A minibinder against a Sphingomonadaceae gene transfer agent family protein

The starting design is a minibinder of 80 residues that rests its first two helices, and the loop between them, against a largely helical surface of a gene transfer agent family protein from Sphingomonadaceae.

Target sequence: MQTHLTLDWADGSYDFRLTWSGCAEIERKCNAGIQAVYERVMLAGASTVDVVEIIRQGLLGGKTGLVDEQPVEVKPATANALIARYVTGEDAPPFADSWNVAKAILHTFMVGHEAAQKKRVAEDDLETNGSTPPRSSPTAP

Starting binder sequence: SEEKLEKIALNLINIAAIQGFSVDQQESIIDFLRKRGLSYDIIIKAADEVKDKAKKAGNKKKEKEAKKFKKLVKKIKKND

Predicted starting complex, target first:
């Protein structure tokens, strides 16, 4: 099952992949759950933060690209520079182009997420769950 | 709702056509929509709409990609 997306974008061809940590960062910066972000991006009302963060986290999870037939590693500084030039910069393509890229990235993640969630539900149906209490692990912000 | 799903279908077909998605990626979109209850005929109509808009805009590459998507849906429908 394909968990990443390769697109012709910016100055080359880039791999995009949302990891769970990337998804969590999107939720934090967008102040919304990932399903809500998906719906507003696909249907109406995506914010600029939505689009930028989906692309950033997609690049960081994808890690690689190809520019002039040369492989490049997408480190955080590289991702930020690409965003500054090709998404938010004064010479960047129209925002609608970035919005379409964000749609593709997030949809690819949601398909993989739903497949994983369906498998987990099926496994829960098979388990005889002894009540092992979770370790105490208070979550700090 | 079916109206929201139809809008999502239009957007997914549109990005598939813009980006030139592979057959595997196109099949994934079709499977996603079918699993949520959208008929093949509605998916075909959505692909036609994307194709027609691309034609009116003079975007020949996007029009060709939407046509490929439509042909794939028809092929899958026939084999299903």
């Amino acid at each position: 099952m394909q968990t990443h997306l390769t697109l012709d974008w910016a100055d080359g061809s880039y791999d995009f992949r949302l990891t769970w940590s990337g998804c969590a960062e999107i939720e934090r910066k967008c102040n919304a759950g990932i399903q809500a972000v998906y719906e507003r991006v696909m249907l109406a009302g995506a914010s600029t933060v939505d689009v930028v963060e989906i692309i950033r986290q997609g690049l960081l999870g994808g890690k690689t690209g190809l520019v002039d037939e040369q492989p490049v590693e997408v480190k955080p500084a590289t991702a930020n520079a690409l965003i500054a030039r090709y998404v938010t910069g004064e010479d960047a393509p129209p925002f609608a182009d970035s919005w379409n890229v964000a749609k593709a990235i997030l949809h690819t993640f949601m398909v993989g997420h739903e497949a994983a969630q369906k498998k987990r539900v099926a496994e829960d149906d098979l388990e005889t769950n002894g009540s092992t209490p979770p370790r105490s692990s208070p979550t700090a912000p | 709702s079916e109206e929201k799903l139809e809008k999502i279908a239009l957007n997914l077909i549109n990005i598939a056509a813009i980006q030139g998605f592979s057959v595997d990626q196109q099949e994934s979109i079709i499977d996603f929509l079918r699993k949520r209850g959208l008929s093949y005929d509605i998916i075909i109509k959505a692909a036609d709409e994307v194709k027609d808009k691309a034609k009116k805009a003079g975007n020949k590459k996007k029009e060709k990609e939407a046509k490929k998507f439509k042909k794939l849906v028809k092929k899958i429908k026939k084999n299903d």

Along the binder's first helix, K4 and I8 lie against target L43, while N11 forms hydrogen bonds to target K103 and the backbone of M42. Binder L12 meets target M42 and H107, I15 covers target N100, K103 and A104, and Q19 reaches target L7. F21, in the binder's loop, rests on target L5. From the second helix, F32 contacts target H107 and R36 forms a salt bridge with target E114.

All structures and binding effects described here are computed and would need experiments to confirm them. Each design adds a mutation to the baseline, meaning the best design so far, and is compared with it.

In the R36Q variant, the binder's predicted hold on the target is far weaker. Glutamine lacks the charge that pairs this second-helix position with target E114. The variant cannot be placed on the target with confidence, so an uncompensated loss of the salt bridge is only a possible explanation. The starting design remains the baseline.

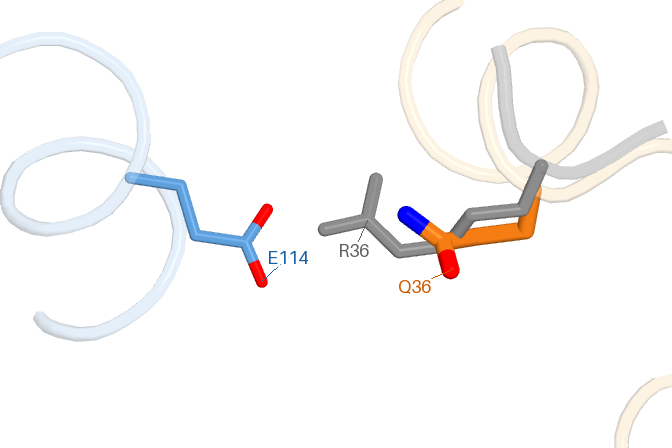
R36Q near target E114, with the variant laid onto the earlier design's pose, the old side chain in gray, the new one in orange and the target residue in blue. These views use one predicted model apiece and draw its polar contacts as dashes; the text follows the consensus of the predictions, so the two can differ.

Of the baseline and the I29T variant, the better predicted binder is the variant, by a wide margin. Isoleucine at this second-helix position only grazes target H107, whereas threonine forms a hydrogen bond to it. Giving the histidine a polar partner appears to outweigh the loss of contact between binder F21 and target L5. I29T is carried forward.

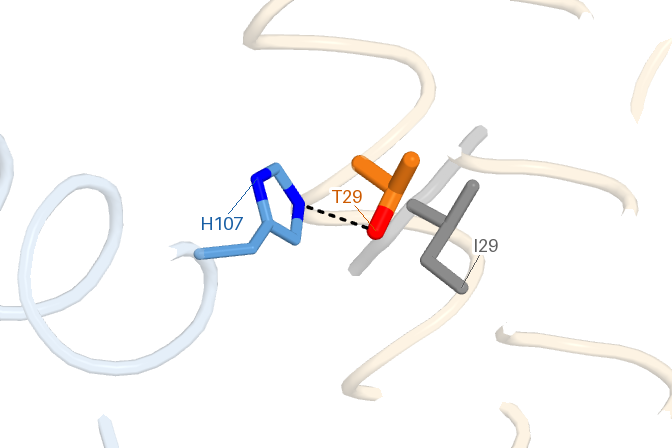
I29T beside target H107.

If the binder takes on L12M, its engagement with the target will likely be greatly impaired. Leucine on the first helix spans target M42 and H107, but methionine keeps only H107, and binder F32 loses its own contact with that histidine. The branched leucine probably fills this space in a way that the more flexible methionine cannot. Leucine stays.

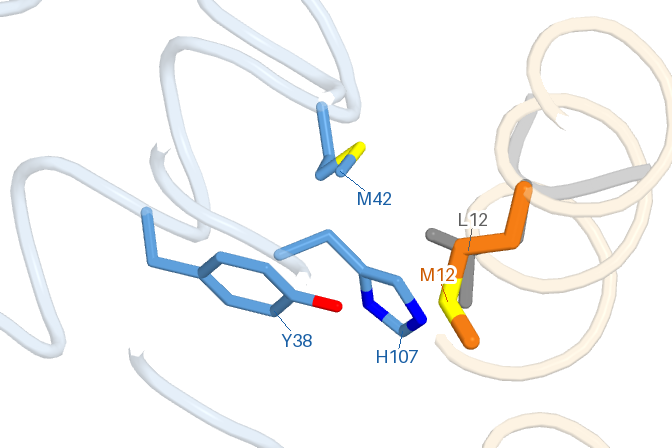
L12M with target Y38, M42 and H107.

With K4H, the modelled hold on the target is weaker. In the baseline, this first-helix lysine both lies against target L43 and forms a salt bridge with E39. Histidine keeps the L43 contact, but it is shorter and mostly uncharged at neutral pH, and the missing salt bridge plausibly explains the decline. The mutation is dropped.

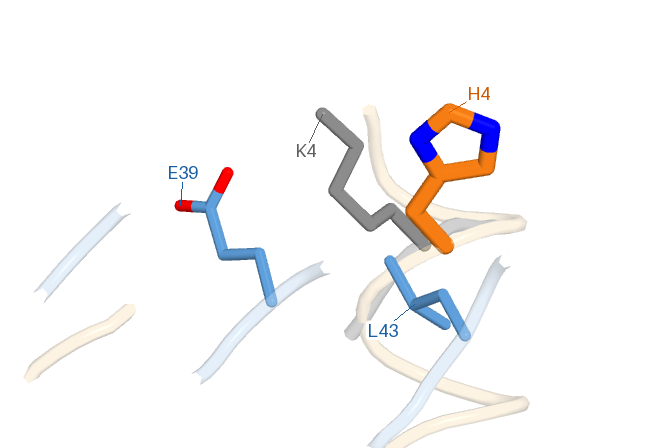
K4H with target E39 and L43.

Between the baseline and the Q19G variant, the baseline is expected to bind far better. Glycine leaves no side chain to reach target L7, and binder I15 loses target N100. New contacts, from binder F21 to target H107 and from binder Q25 to the backbone of target H4, do not compensate. Glycine may also loosen the first helix, and it is not kept.

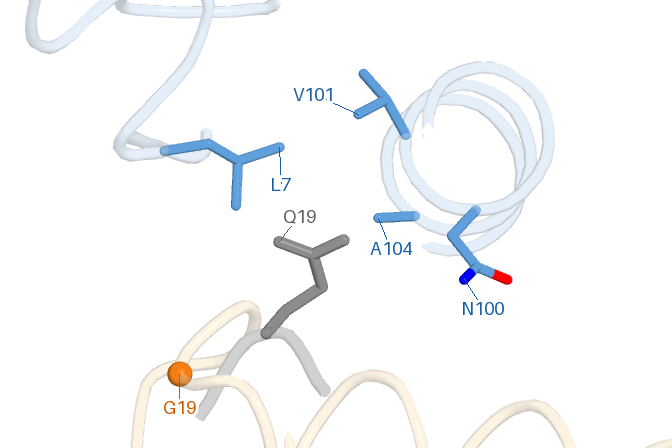
Q19G with target L7, N100, V101 and A104.

Introducing F32L is predicted to impair engagement severely. The baseline's phenylalanine extends from the second helix to target Y38, H107, V111 and E114, of which leucine retains only V111. The binder shifts on the target, and its F21 comes to lie on H107. The broad ring seems to brace the interface across a gap too wide for leucine, and it is retained.

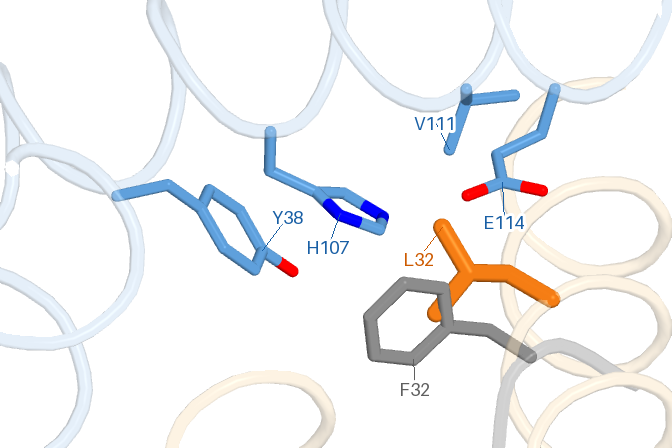
F32L with target Y38, H107, V111 and E114.

In the Q25L variant, the computed hold on the target is stronger. Glutamine on the second helix makes only glancing contact with target L5, while leucine settles against target T108. A nonpolar side chain can sit against the methyl group of threonine and costs less to remove from water than an amide, which may account for the gain. Q25L joins I29T in the baseline.

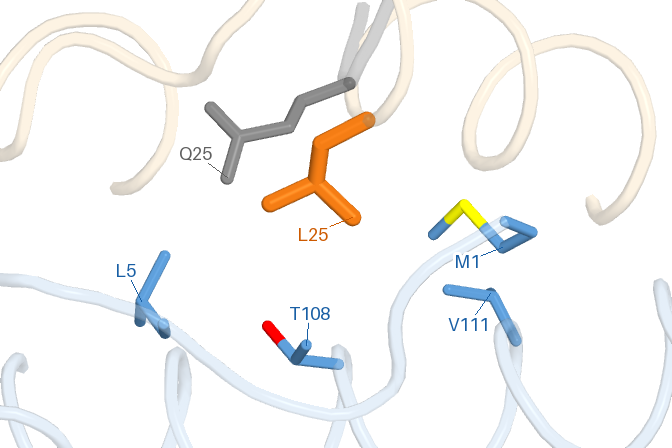
Q25L with target M1, L5, T108 and V111.

Of the baseline and the D31N variant, neither is predicted to be the better binder. This second-helix aspartate has no stable partner on the target, and asparagine merely brushes target K118. Binder N11 loses some packing against target M42 at no evident cost. The charge at position 31 appears to matter little, and the baseline is unchanged.

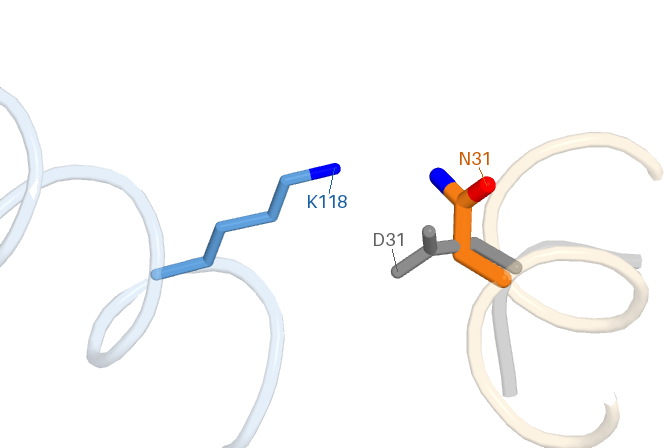
D31N with target K118.

If the binder takes on K4Q, its engagement will likely be impaired. Like histidine, glutamine preserves the contact with target L43 and gives up the salt bridge to E39. Two different replacements with the same result suggest that the positive charge contributes something that packing alone does not supply. Lysine stays.

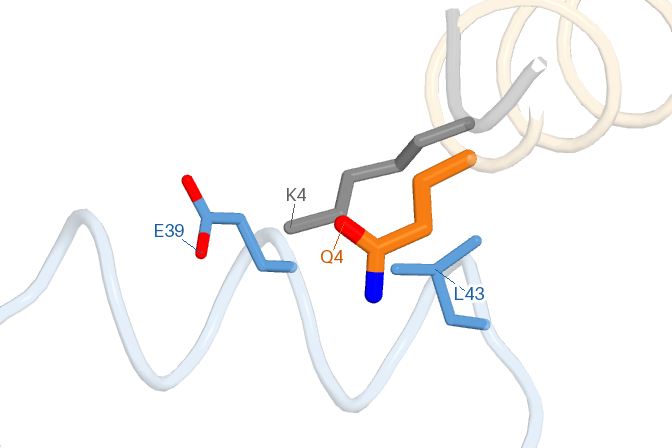
K4Q with target E39 and L43.

The N11I design has a weaker predicted hold on the target. Asparagine on the first helix forms hydrogen bonds to target K103 and the backbone of M42. Isoleucine lies against M42, L43 and K103 but can make neither bond. It probably covers polar groups without offering them a partner, a cost that the added packing does not repay. Asparagine is retained.

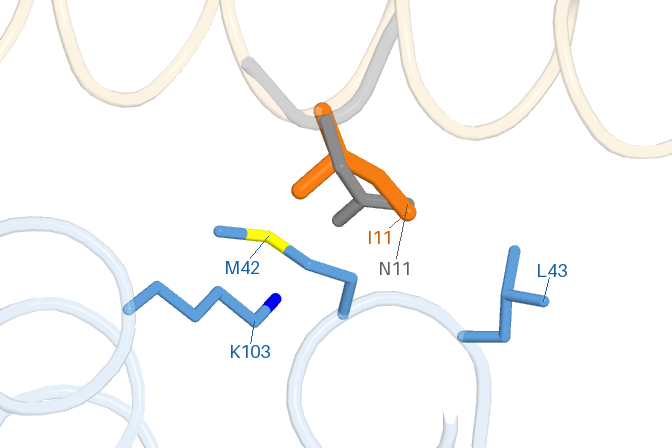
N11I with target M42, L43 and K103.

Set against the I8Q variant, the baseline is by far the better binder in the predictions. Glutamine keeps this first-helix position in touch with target L43 and adds a hydrogen bond to Y38. Binder K7 also gains a hydrogen bond to the L43 backbone, while I15 loses target N100. The contacts alone do not explain so large a decline, though burying an amide on a hydrophobic patch may be costly. I8Q is dropped.

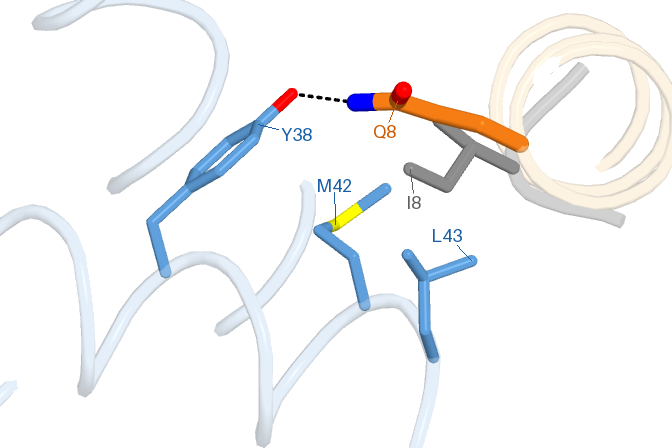
I8Q with target Y38, M42 and L43.

With F32A, engagement is expected to be greatly impaired. Alanine loses target Y38 and H107 and scarcely reaches V111 and E114. Elsewhere, binder I15 parts from target N100, and binder F21 from target A104. Together with F32L, this suggests that the large ring helps seat the whole binder. Phenylalanine stays.

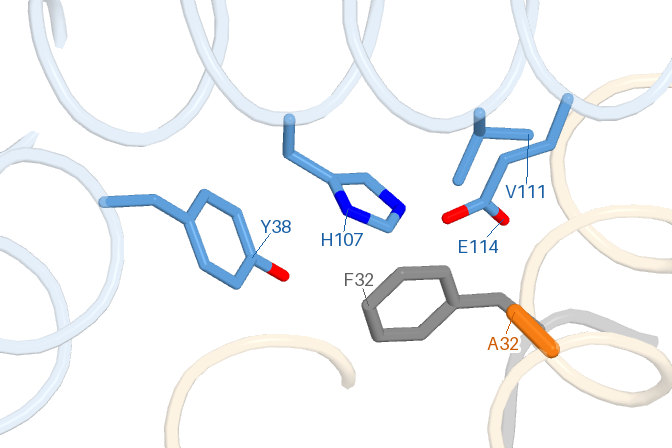
F32A with target Y38, H107, V111 and E114.

In the I8E variant, the modelled hold is far weaker. Glutamate leaves target L43 to lie against Y38 and form a hydrogen bond with it. Binder I15, S28 and F32 lose their contacts with target N100, V111 and Y38, respectively. As with glutamine, a polar group seems poorly suited to this patch, and nearby target E39 may repel the added charge. The baseline keeps isoleucine.

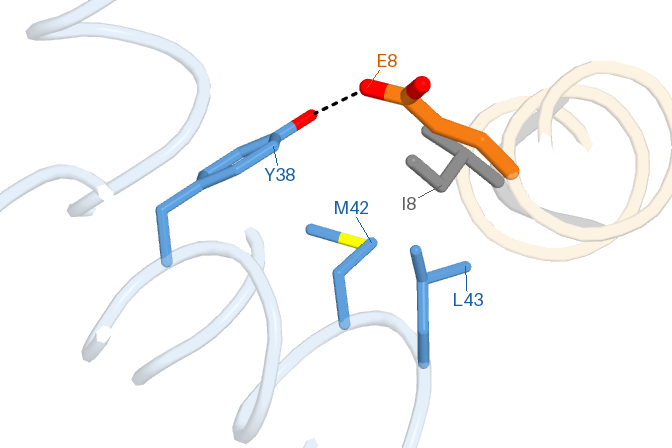
I8E with target Y38, M42 and L43.

Of the baseline and the Q19F variant, the better predicted binder is the variant. Glutamine rests only on target L7, whereas phenylalanine keeps that contact and adds N100, V101 and A104. The ring appears to fill a largely nonpolar space between a strand and a helix of the target, which would also fit the decline when glycine leaves it empty. Q19F is carried forward alongside Q25L and I29T.

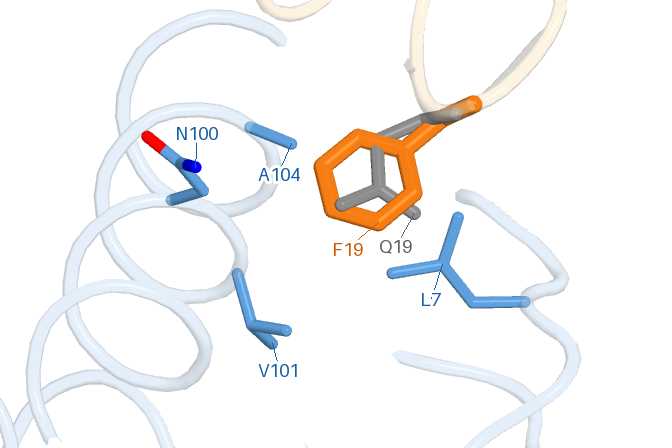
Q19F with target L7, N100, V101 and A104.

If the binder takes on N14S, its engagement will likely be preserved. Asparagine at this first-helix position only skims target N100, and the shorter serine makes no lasting contact. There seems to be little here to lose, and the baseline stands.

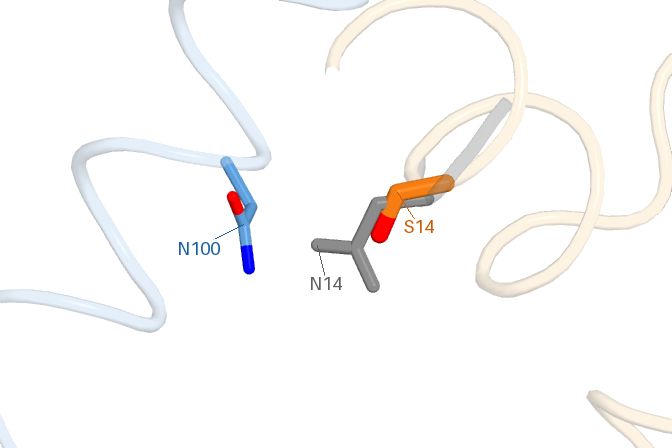
N14S with target N100.

In the I8Y variant, the predicted hold is essentially unchanged. Tyrosine keeps isoleucine's contact with target L43 and spreads onto Y38 and M42. Its ring presumably supplies the nonpolar surface that glutamine and glutamate lack, although the contacts do not explain why wider coverage brings no gain. The mutation is not adopted.

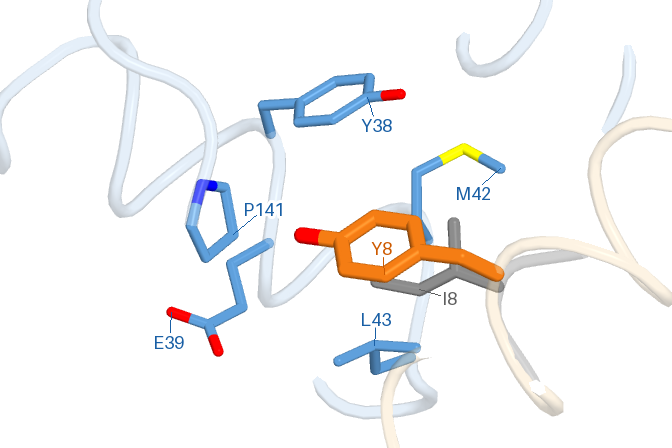
I8Y with target Y38, E39, M42, L43 and P141.

Between the baseline and the R36D variant, neither is expected to bind better. Aspartate gives up the salt bridge to target E114 and finds no other steady partner, but neighboring binder K35 takes over the pairing. This handover may explain the contrast with R36Q, though the two mutations are made on different baselines. Arginine remains.

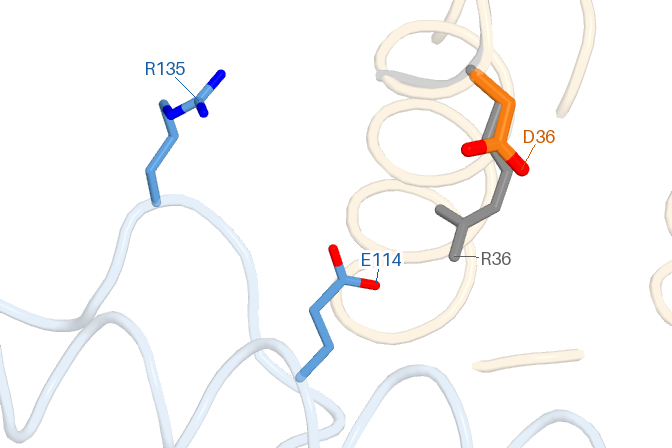
R36D with target E114 and R135.

Introducing L5V into the binder's first helix is predicted to preserve engagement. Neither leucine nor valine makes sustained contact with the target, so the change in size and branching probably has little bearing on the interface. The baseline keeps leucine.

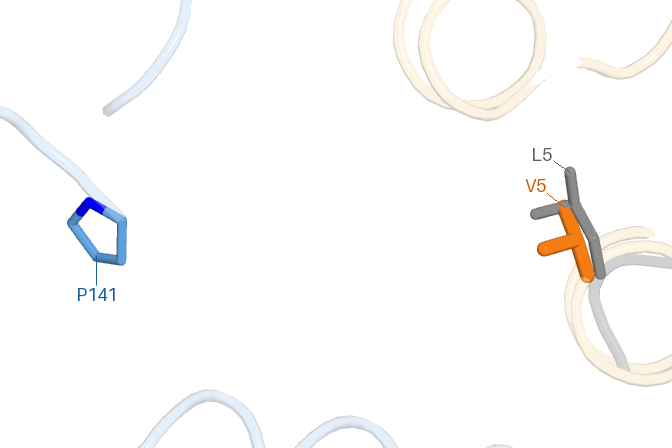
Binder L5V with target P141.

The best design overall is Q19F+Q25L+I29T. It is predicted to bind far better than the starting design, and its interface is modelled with confidence.

Final binder sequence: SEEKLEKIALNLINIAAIFGFSVDLQESTIDFLRKRGLSYDIIIKAADEVKDKAKKAGNKKKEKEAKKFKKLVKKIKKND

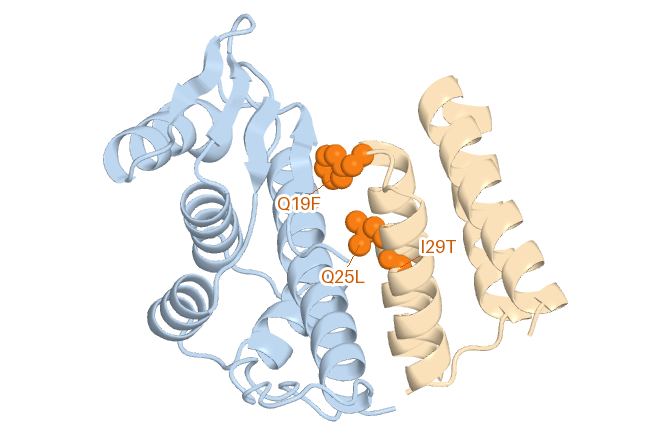
The whole final complex, with the target in pale blue, the binder in pale orange and the side chains that differ from the start as orange spheres.

Against this target, the predictions favor well-fitted nonpolar side chains with a few precisely placed polar ones. On the binder's first helix, position 8 suits isoleucine or tyrosine against target L43, and position 12 suits leucine across M42 and H107. Phenylalanine at 19 covers target L7, N100, V101 and A104, next to binder I15, whose contacts are not tested directly by mutation. On the second helix, leucine at 25 meets target T108, and phenylalanine at 32 spans Y38, H107 and V111.

The favored polar residues are lysine at 4 for target E39, asparagine at 11 for K103 and the M42 backbone, and threonine at 29 for H107. Target E114 appears to want a positive partner, which binder R36 or K35 can provide. Binder positions 5, 14 and 31 tolerate the conservative changes tried. The predictions argue against shrinking the side chains at 19 or 32, placing methionine at 12, removing the charge at 4, trading the hydrogen bonds at 11 for packing, or putting glutamine or glutamate at 8, even though both gain a hydrogen bond there.